# Editing a nanobody against a nuclear transport factor 2 family protein

The target was a nuclear transport factor 2 family protein from Paraglaciecola.

Target sequence: MNSNKIEHFVSVYQNLNKDNLALLKDIYHHDVVFIDPMHKVDGIKDLEQYFSHLYSNVQSITFNIDESIEIADKGFLYWTMIYCHPYLNGGKPINVTGHSRLTFKNGWVIFHQDYVDTNAMIFEYIPVIGRLIKHLKKRASK

Starting nanobody, numbered sequentially along the chain: EVQLVESGGGLVQAGGSLRLSCVASGIISDLDSMAWYRQPPGNERDWVATIYKEQTFYADSVKGRFTVSRDNAKNTLYLQMNSLEPEDTATYYCWDRDRDIWGQGTLVTVSS

Structure prediction before any mutation:
């Protein structure tokens, strides 16, 4: 019988929202290393904070796993993320495709690296808009 | 300190049913954050089901046959297992996510 580690991960990951991010502990090792094109995050505590920040800064986000592959202690995900932000793409949905490389330890993901397949223009908007939003929030709170 | 003790395992014929219990001793405010795992003989521990608040998640291999539930008044997590198959033979463990503690397990053997 094959292991179901990646199945568990996909079941939880696709159902994450800003109110259930404690579920990250079900799928990530406490010593996880998480890498995406913008950040490297060490440990489950910082990962929960990172996801909390991410999910709070979008109007909506949907994360669909199109394909998942598990081989021994490795996992591979091919996904589409759809999100909306009022300052991006005129508030219309933005589709980002990508894939992830996972390493499992004792059933939990201890290494997660995201690769983004979206063109550079959309990718550049995310970092620039994030800094702009932080700047605007500072000015508005005064 | 908090302990988890599973019970209800045993030998059952294929097609039969069992109900596993996981009793939490000590101070627990709720059982909102729990899971069931199983370890087949000679294999890695597999995820079976998760309960988080009102959400439940099941492995595809057990969907429609197994149901997780809880009774906070009795500090007990349940796994109702119906239509059991020989592939369900395993030691079953409950897990408290927030405290990262495991029970000692209860053996389920499903004969063909």
């Amino acid at each position: 019988m094959n292991s179901n580690k990646i199945e568990h991960f996909v079941s939880v990951y696709q159902n994450l929202n800003k109110d259930n991010l404690a579920l990250l502990k079900d799928i990530y090792h406490h010593d996880v290393v998480f890498i995406d094109p913008m950040h490297k995050v060490d440990g489950i505590k910082d990962l929960e904070q990172y996801f909390s920040h991410l999910y709070s800064n979008v109007q909506s986000i949907t994360f669909n796993i199109d394909e998942s592959i598990e081989i021994a202690d490795k996992g591979f995900l091919y996904w589409t993320m759809i999100y909306c932000h009022p300052y991006l793409n005129g508030g219309k949905p933005i589709n980002v495709t990508g894939h992830s490389r996972l390493t499992f330890k004792n059933g939990w993901v201890i290494f997660h690296q995201d690769y983004v397949d979206t063109n550079a223009m959309i990718f550049e908007y995310i970092p620039v808009i994030g800094r702009l939003i932080k700047h605007l929030k500072k000015r508005a709170s005064k | 300190e908090v302990q988890l003790v599973e019970s209800g395992g045993g030998l059952v014929q294929a097609g039969g049913s069992l109900r596993l219990s996981c009793v939490a001793s000590g101070i627990i405010s709720d059982l909102d954050s729990m899971a069931w795992y199983r370890q087949p003989p000679g294999n890695e521990r597999d995820w079976v089901a998760t309960i988080y608040k009102e959400q439940t998640f099941y492995a595809d291999s057990v969907k429609g046959r197994f149901t997780v539930s809880r009774d906070n008044a009795k500090n007990t997590l349940y796994l109702q297992m119906n239509s059991l198959e020989p592939e369900d033979t395993a030691t079953y463990y409950c897990w408290d996510r927030d405290r990262d503690i495991w029970g000692q397990g209860t053996l389920v053997t499903v004969s063909s």

All structures and binding outcomes here came from prediction, and none was measured.

## Phenylalanine for Ser33 and Tyr52

The first variant put phenylalanine in place of the binder's Ser33 in CDR1 and Tyr52 in CDR2. Ser33 had made no lasting contact, while Tyr52 had rested on the target's Asn20, Ala22 and Leu23. The model suggested that these edits left affinity higher than before, and the variant became the best design so far.

Phe33 lay against target Ala22, Leu23, Lys25 and Asp26, and Phe52 kept the tyrosine's partners. Binder Thr50 gained a hydrogen bond to target Asp26, and binder Phe57 reached target Val12, although the salt bridge from binder Glu44 to target Lys5 was lost. The added ring probably covered nonpolar surface that serine could not reach, but neither edit was tested alone.

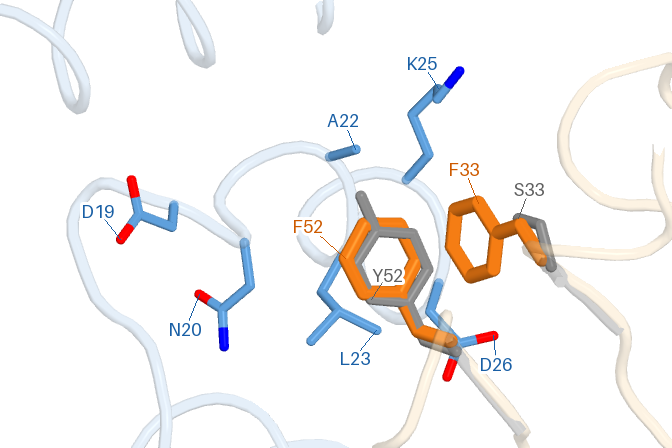
Phenylalanine in place of Ser33 and Tyr52, with old side chains gray, new ones orange, and target residues including Asn20, Ala22, Leu23 and Asp26 blue. Here and below, any dashes link polar atoms that lie close in one sampled model; only those that persist from model to model count as bonds in the text.

## Valine for Phe57, phenylalanine for Ala59

CDR2 received valine in place of Phe57, which had covered target Ser11, Val12, Asn15 and Leu23, and phenylalanine in place of Ala59, which had grazed target Asn4 and Glu7. With these edits introduced, the prediction was looser binding, and they were dropped.

Val57 fell short of target Val12 and Leu23. Phe59 settled against target Asn4 and Glu7, but binder Asp60 lost its backbone hydrogen bond to Glu7. A ring on polar surface seemed a poor exchange for one on hydrophobic surface.

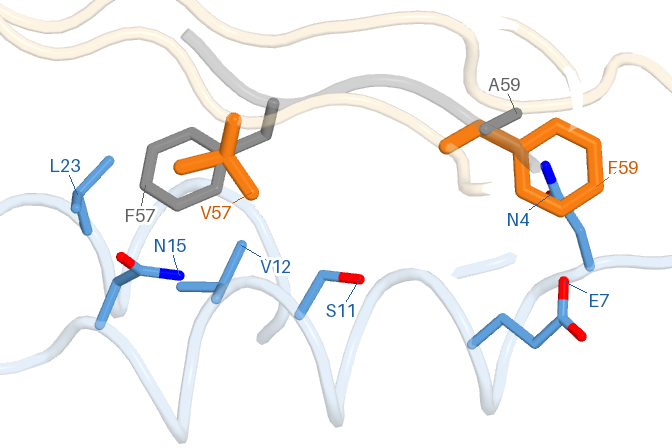
Valine in place of Phe57 and phenylalanine in place of Ala59, beside target Asn4, Glu7, Val12 and Leu23.

## Methionine for Thr50, tyrosine for Phe52

Methionine went in place of Thr50, the hydrogen-bond partner of target Asp26, and tyrosine in place of Phe52, which had touched target Asn20, Ala22 and Leu23. Following these edits, predicted binding was greatly reduced, and neither was kept.

The nanobody could not be placed reliably. Since the starting design had accommodated Tyr52, suspicion fell more on methionine, which is longer than threonine and has no hydroxyl to offer a carboxylate.

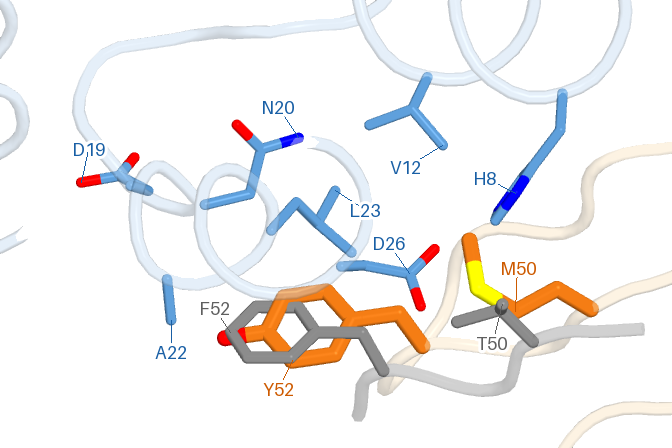
Methionine in place of Thr50 and tyrosine in place of Phe52, beside target Asn20, Leu23 and Asp26.

## Tyrosine for Thr50, asparagine for Ala59

This variant carried tyrosine in place of Thr50, which had bonded to target Asp26, and asparagine in place of Ala59, which had brushed target Asn4 and Glu7. The model suggested that the pair left affinity far lower, so it was discarded.

No dependable complex emerged. Tyrosine retains a hydroxyl but holds it much farther from the backbone, perhaps too far to keep threonine's bond.

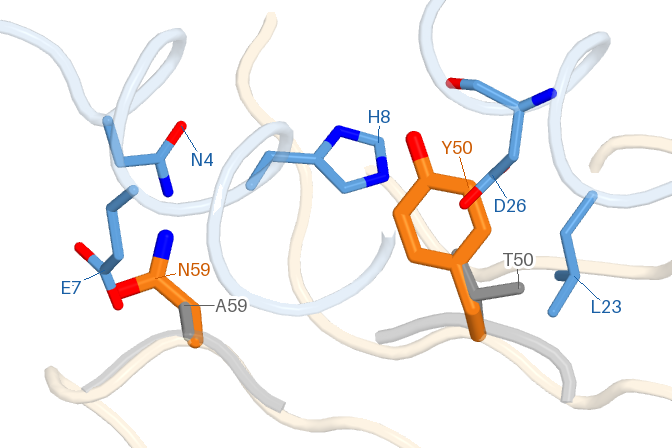
Tyrosine in place of Thr50 and asparagine in place of Ala59, overlaid on the earlier pose beside target Asn4, Glu7 and Asp26.

## Threonine for Phe52, glycine for Asp98

Threonine stood in place of Phe52, and glycine in place of Asp98 in CDR3. The ring had covered target Asn20, Ala22 and Leu23, and the aspartate had formed a salt bridge with target Lys25. When both edits were introduced, modelled binding became much looser, and they were set aside.

The binding geometry was uncertain. Losing a broad nonpolar face and a charge pair together could plausibly explain the decline.

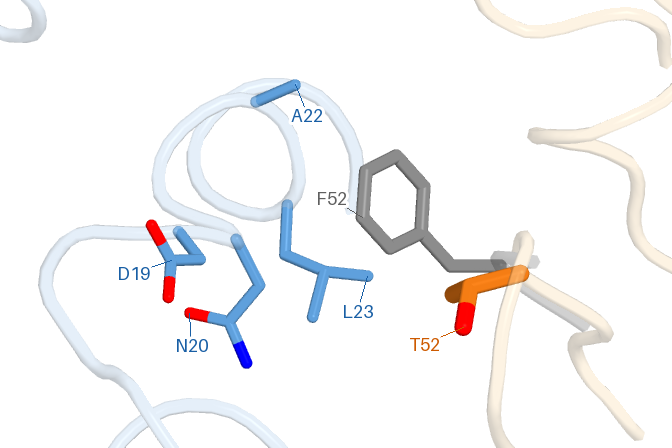
Threonine in place of Phe52, overlaid on the earlier pose beside target Asn20, Ala22 and Leu23.

## Tryptophan for Phe52, glycine for Asp98

Glycine in place of Asp98, the partner of target Lys25, was next combined with tryptophan in place of Phe52, over target Asn20, Ala22 and Leu23. Following these edits, computed binding was sharply reduced, and the best design so far stood.

Trp52 kept the same neighbours, and binder Glu44 regained its salt bridge to target Lys5, but Gly98 made no persistent contact. The missing charge or a more flexible CDR3 may have been responsible, though tryptophan's bulk could also have contributed.

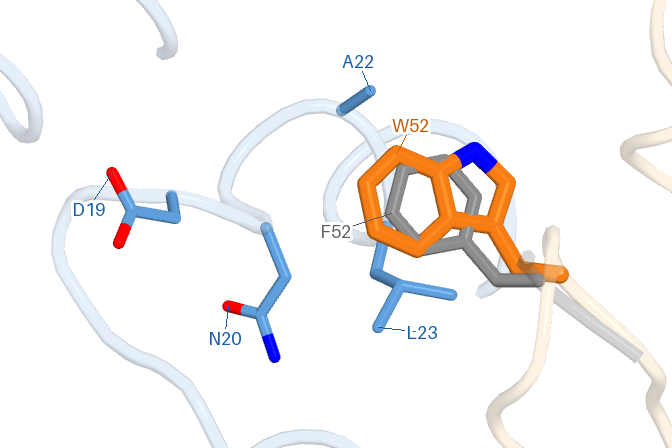
Tryptophan in place of Phe52, beside target Asn20, Ala22 and Leu23.

## Valine for Thr50, asparagine for Phe52

Valine went in place of Thr50, which had bonded to target Asp26, and asparagine in place of Phe52, which had lain on target Asn20, Ala22 and Leu23. The model suggested that this left affinity far below its previous level, and both edits were dropped.

No trustworthy arrangement was found. Valine has threonine's shape without its hydroxyl, and asparagine is small and polar, so both the hydrogen bond and the nonpolar cover were probably sacrificed.

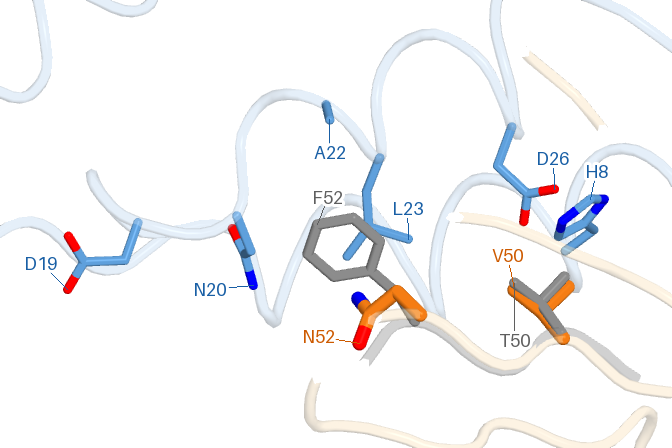
Valine in place of Thr50 and asparagine in place of Phe52, overlaid on the earlier pose beside target Asn20, Leu23 and Asp26.

## Asparagine for Arg97, glutamate for Asp100

CDR3 received asparagine in place of Arg97 and glutamate in place of Asp100. Arg97 had leaned on target Lys25, hydrogen-bonded to its backbone and formed a salt bridge with target Asp26; Asp100 had lacked a steady partner. With these edits introduced, the prediction was tighter binding, and this became the best design so far.

Asn97 hydrogen-bonded to target Asp26, while Glu100 only skimmed target His30. Binder Tyr37 gained a hydrogen bond to target Trp108, binder Glu44 paired again with target Lys5, and binder Trp47 took over from Phe57 at target Ser11. A compact amide may have let the whole interface settle better, although the two edits' contributions were not separated.

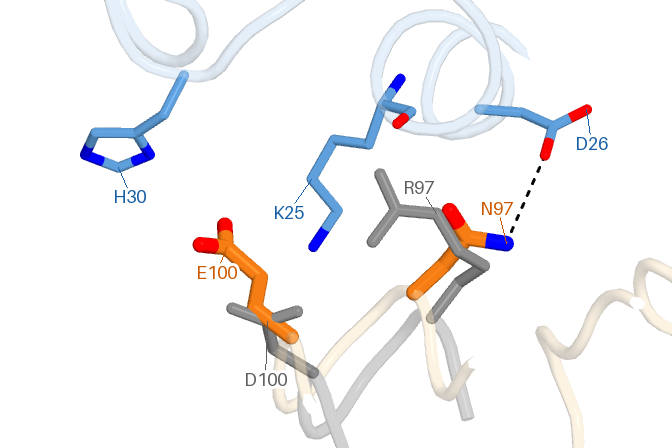
Asparagine in place of Arg97 and glutamate in place of Asp100, beside target Lys25, Asp26 and His30.

## Aspartate for Phe33, glutamine for Asn97

Aspartate stood in place of Phe33, which had spanned target Ala22, Leu23, Lys25 and Asp26, and glutamine in place of Asn97, which had bonded to that same Asp26. Following these edits, predicted binding was greatly reduced, and neither was retained.

The model found no convincing placement. Aspartate probably uncovered the nonpolar patch while bringing a like charge near target Asp26, and glutamine may have been too long for asparagine's bond.

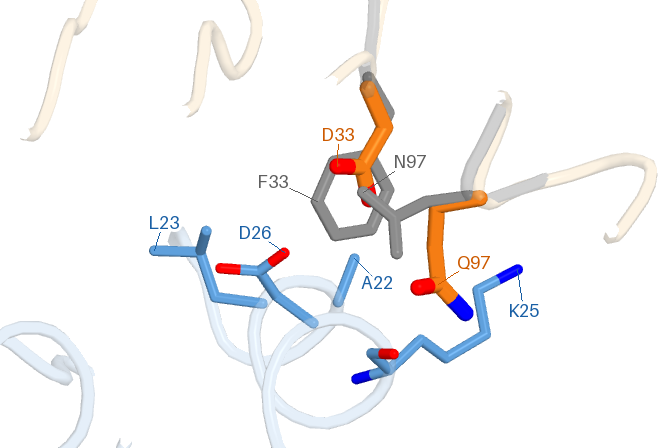
Aspartate in place of Phe33 and glutamine in place of Asn97, overlaid on the earlier pose beside target Ala22, Leu23, Lys25 and Asp26.

## Threonine for Ala35, glutamine for Asp98

This variant had threonine in place of Ala35, a CDR1 residue just within reach of target Asp26, and glutamine in place of Asp98, which had paired with target Lys25. The model suggested that the edits left affinity much lower, so they were discarded.

Contacts could not be assigned with confidence. Neutral glutamine cannot form a salt bridge, and branched threonine may have crowded the target aspartate.

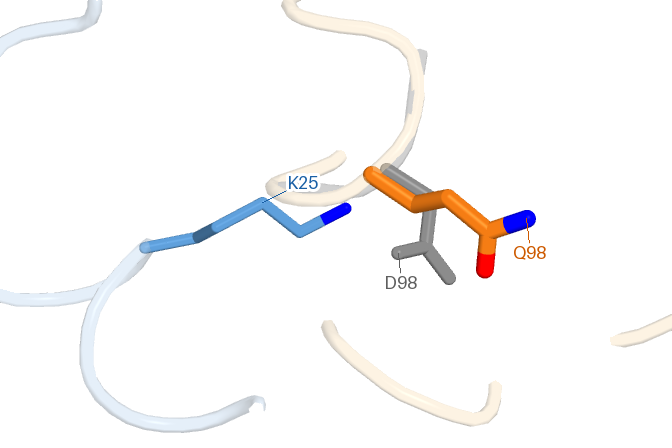
Glutamine in place of Asp98, overlaid on the earlier pose beside target Lys25.

## Threonine for Gln55, tyrosine for Phe57

In CDR2, threonine went in place of Gln55, which had hydrogen-bonded to target Asn20, and tyrosine in place of Phe57, which had rested on target Val12, Asn15 and Leu23. Once these were introduced, modelled binding was far looser, and the best design so far was unchanged.

The complex was poorly defined. Threonine may have been too short to reach target Asn20, and tyrosine may have pushed a hydroxyl into hydrophobic surroundings.

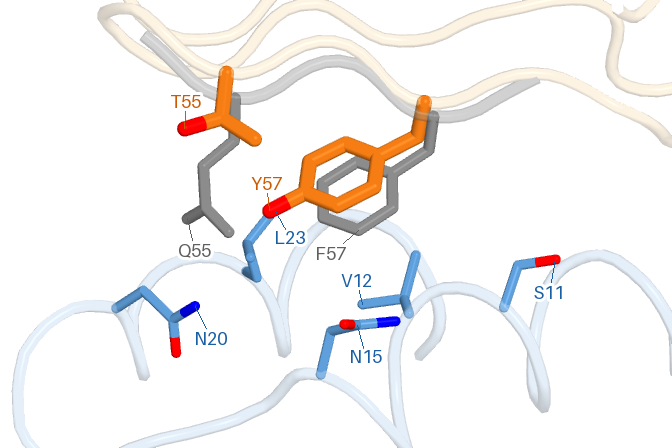
Threonine in place of Gln55 and tyrosine in place of Phe57, overlaid on the earlier pose beside target Val12, Asn15, Asn20 and Leu23.

## Leucine for Phe33, alanine for Thr50

The edits were leucine in place of Phe33 and alanine in place of Thr50. Both old residues had touched target Asp26, with the ring extending over target Ala22, Leu23 and Lys25. Following the edits, computed binding was strongly reduced, and they were dropped.

No reliable structure resulted. Leucine is hydrophobic but may not have matched a flat ring's coverage, and alanine could not supply threonine's hydrogen bond.

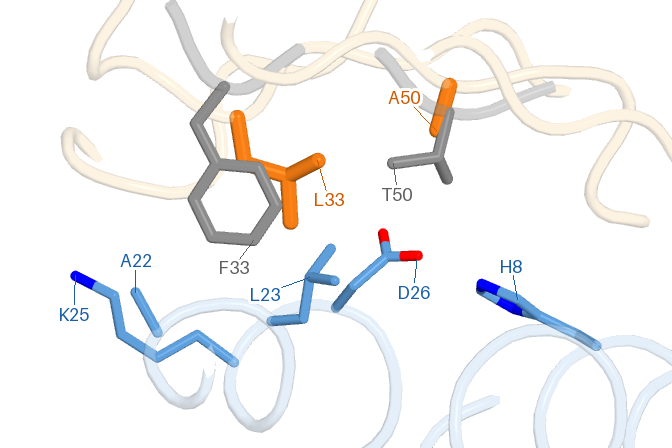
Leucine in place of Phe33 and alanine in place of Thr50, overlaid on the earlier pose beside target Ala22, Leu23, Lys25 and Asp26.

## Tyrosine for Phe33, arginine for Asn97

Tyrosine went in place of Phe33, over target Ala22, Leu23, Lys25 and Asp26, and arginine in place of Asn97, which had bonded to the last of these. The model suggested that the pair left affinity far lower than before, and it was not kept.

Tyr33 preserved the ring's contacts and added hydrogen bonds to the target backbone at Ala22 and Asp26. Arg97 returned to target Lys25, but without its former salt bridge to Asp26. These contacts did not readily explain so large a fall.

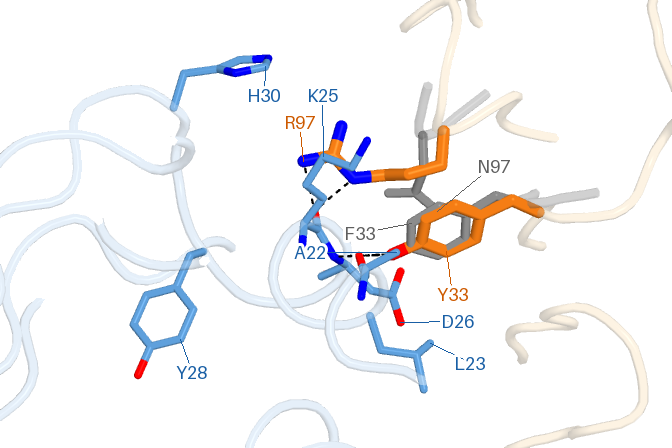
Tyrosine in place of Phe33 and arginine in place of Asn97, beside target Ala22, Leu23, Lys25 and Asp26.

## Valine for Thr50, leucine for Phe52

This variant combined valine in place of Thr50, the partner of target Asp26, with leucine in place of Phe52, the ring on target Asn20, Ala22 and Leu23. With both introduced, much looser binding was predicted, and they were set aside.

The nanobody's position was unresolved. Keeping position 52 hydrophobic was not enough here, which suggested that the hydroxyl, the aromatic shape or both mattered.

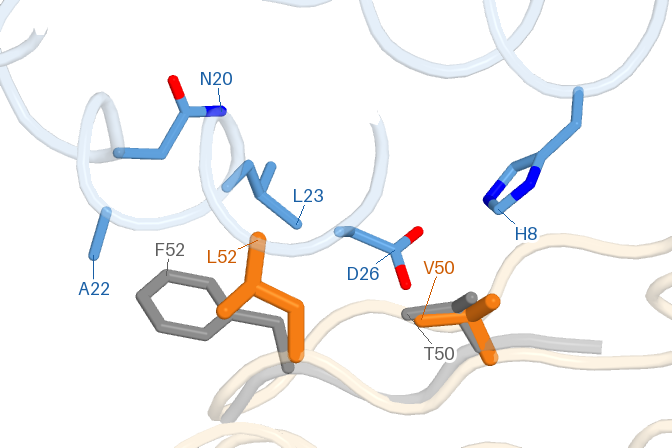
Valine in place of Thr50 and leucine in place of Phe52, overlaid on the earlier pose beside target Asn20, Leu23 and Asp26.

## Asparagine for Phe52, lysine for Ala59

Asparagine stood in place of Phe52, which had covered target Asn20, Ala22 and Leu23, and lysine in place of Ala59, which had lightly met target Asn4 and Glu7. Following these edits, predicted binding was greatly reduced, and neither went forward.

No clear binding mode appeared. Any attraction between lysine and target Glu7 was apparently outweighed by the loss of the ring or by lysine's own bulk.

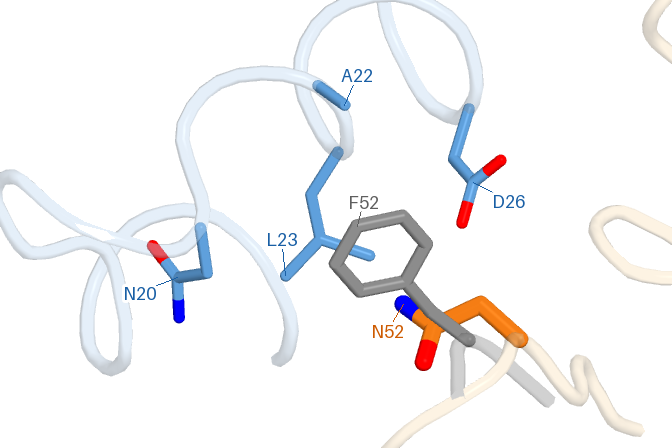
Asparagine in place of Phe52, beside target Asn20, Ala22, Leu23 and Asp26.

## Arginine for Asn97, lysine for Asp98

CDR3 took arginine in place of Asn97 and lysine in place of Asp98, which had engaged target Asp26 and Lys25 respectively. The model suggested that this left affinity much lower, and the edits were discarded.

The predicted complex was too uncertain to interpret. Arg97 had been accommodated earlier, so the likelier cause was the charge reversal, which would set lysine against lysine.

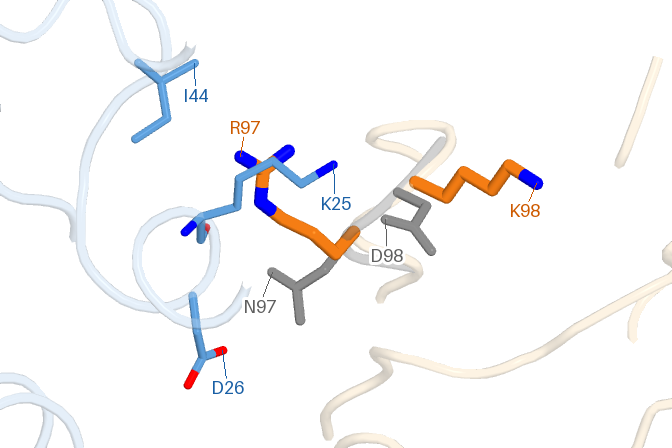
Arginine in place of Asn97 and lysine in place of Asp98, overlaid on the earlier pose beside target Lys25 and Asp26.

## Glutamate for Gln55, glycine for Asn97

Glutamate went in place of Gln55 and glycine in place of Asn97, whose amides had hydrogen-bonded to target Asn20 and Asp26 respectively. When these were introduced, computed binding became far looser, and they were dropped.

No secure placement was obtained. Glycine lacked a side chain to hold target Asp26, and glutamate may have been unwelcome near the acidic target Asp19.

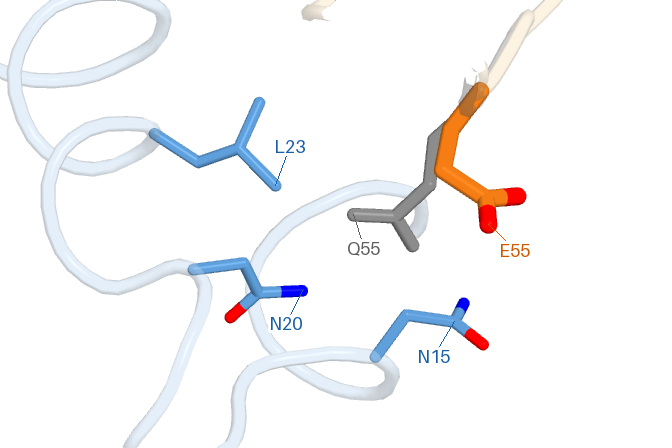
Glutamate in place of Gln55, overlaid on the earlier pose beside target Asn15, Asn20 and Leu23.

## The resulting design and the target's preferences

The best design overall carried Phe33, Phe52, Asn97 and Glu100. It was predicted to bind far better than the starting nanobody, through a confidently modelled interface.

Final sequence: EVQLVESGGGLVQAGGSLRLSCVASGIISDLDFMAWYRQPPGNERDWVATIFKEQTFYADSVKGRFTVSRDNAKNTLYLQMNSLEPEDTATYYCWDNDREIWGQGTLVTVSS

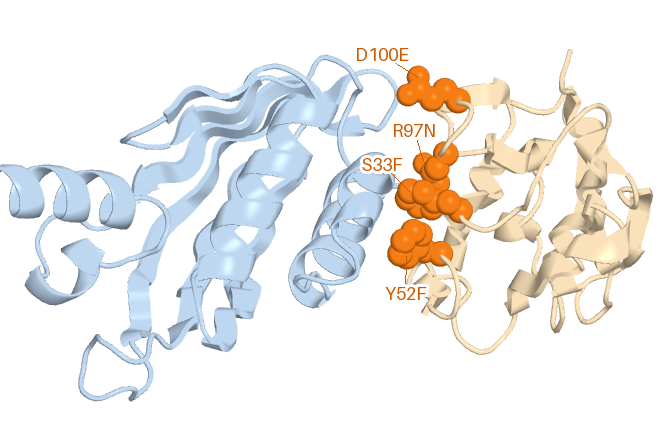
The whole final complex, with the target pale blue, the binder pale orange and side chains that differ from the start as orange spheres.

The predictions favored phenylalanines at binder positions 33, 52 and 57, gathered around target Leu23 and extending to Ala22 and Val12. Beside them, they favored compact, neutral hydrogen-bond donors, Thr50 and Asn97, for target Asp26, an acidic Asp98 for target Lys25, and the Gln55 amide for target Asn20.

The unedited framework completed the interface. Binder Trp47 met target Asn4, His8 and Ser11, binder Glu44 paired with target Lys5, and binder Asp60 made a backbone hydrogen bond to target Glu7. Binder Tyr37 and Trp102 joined Trp95 of CDR3 around target Trp108.

Because edits came in pairs, each single-position preference remained an inference. With that caution, the predictions favored keeping the three rings free of hydroxyls and position 59 small, and avoiding smaller or polar replacements for the rings, any substitute tried for Thr50, and removal or reversal of the charge at position 98.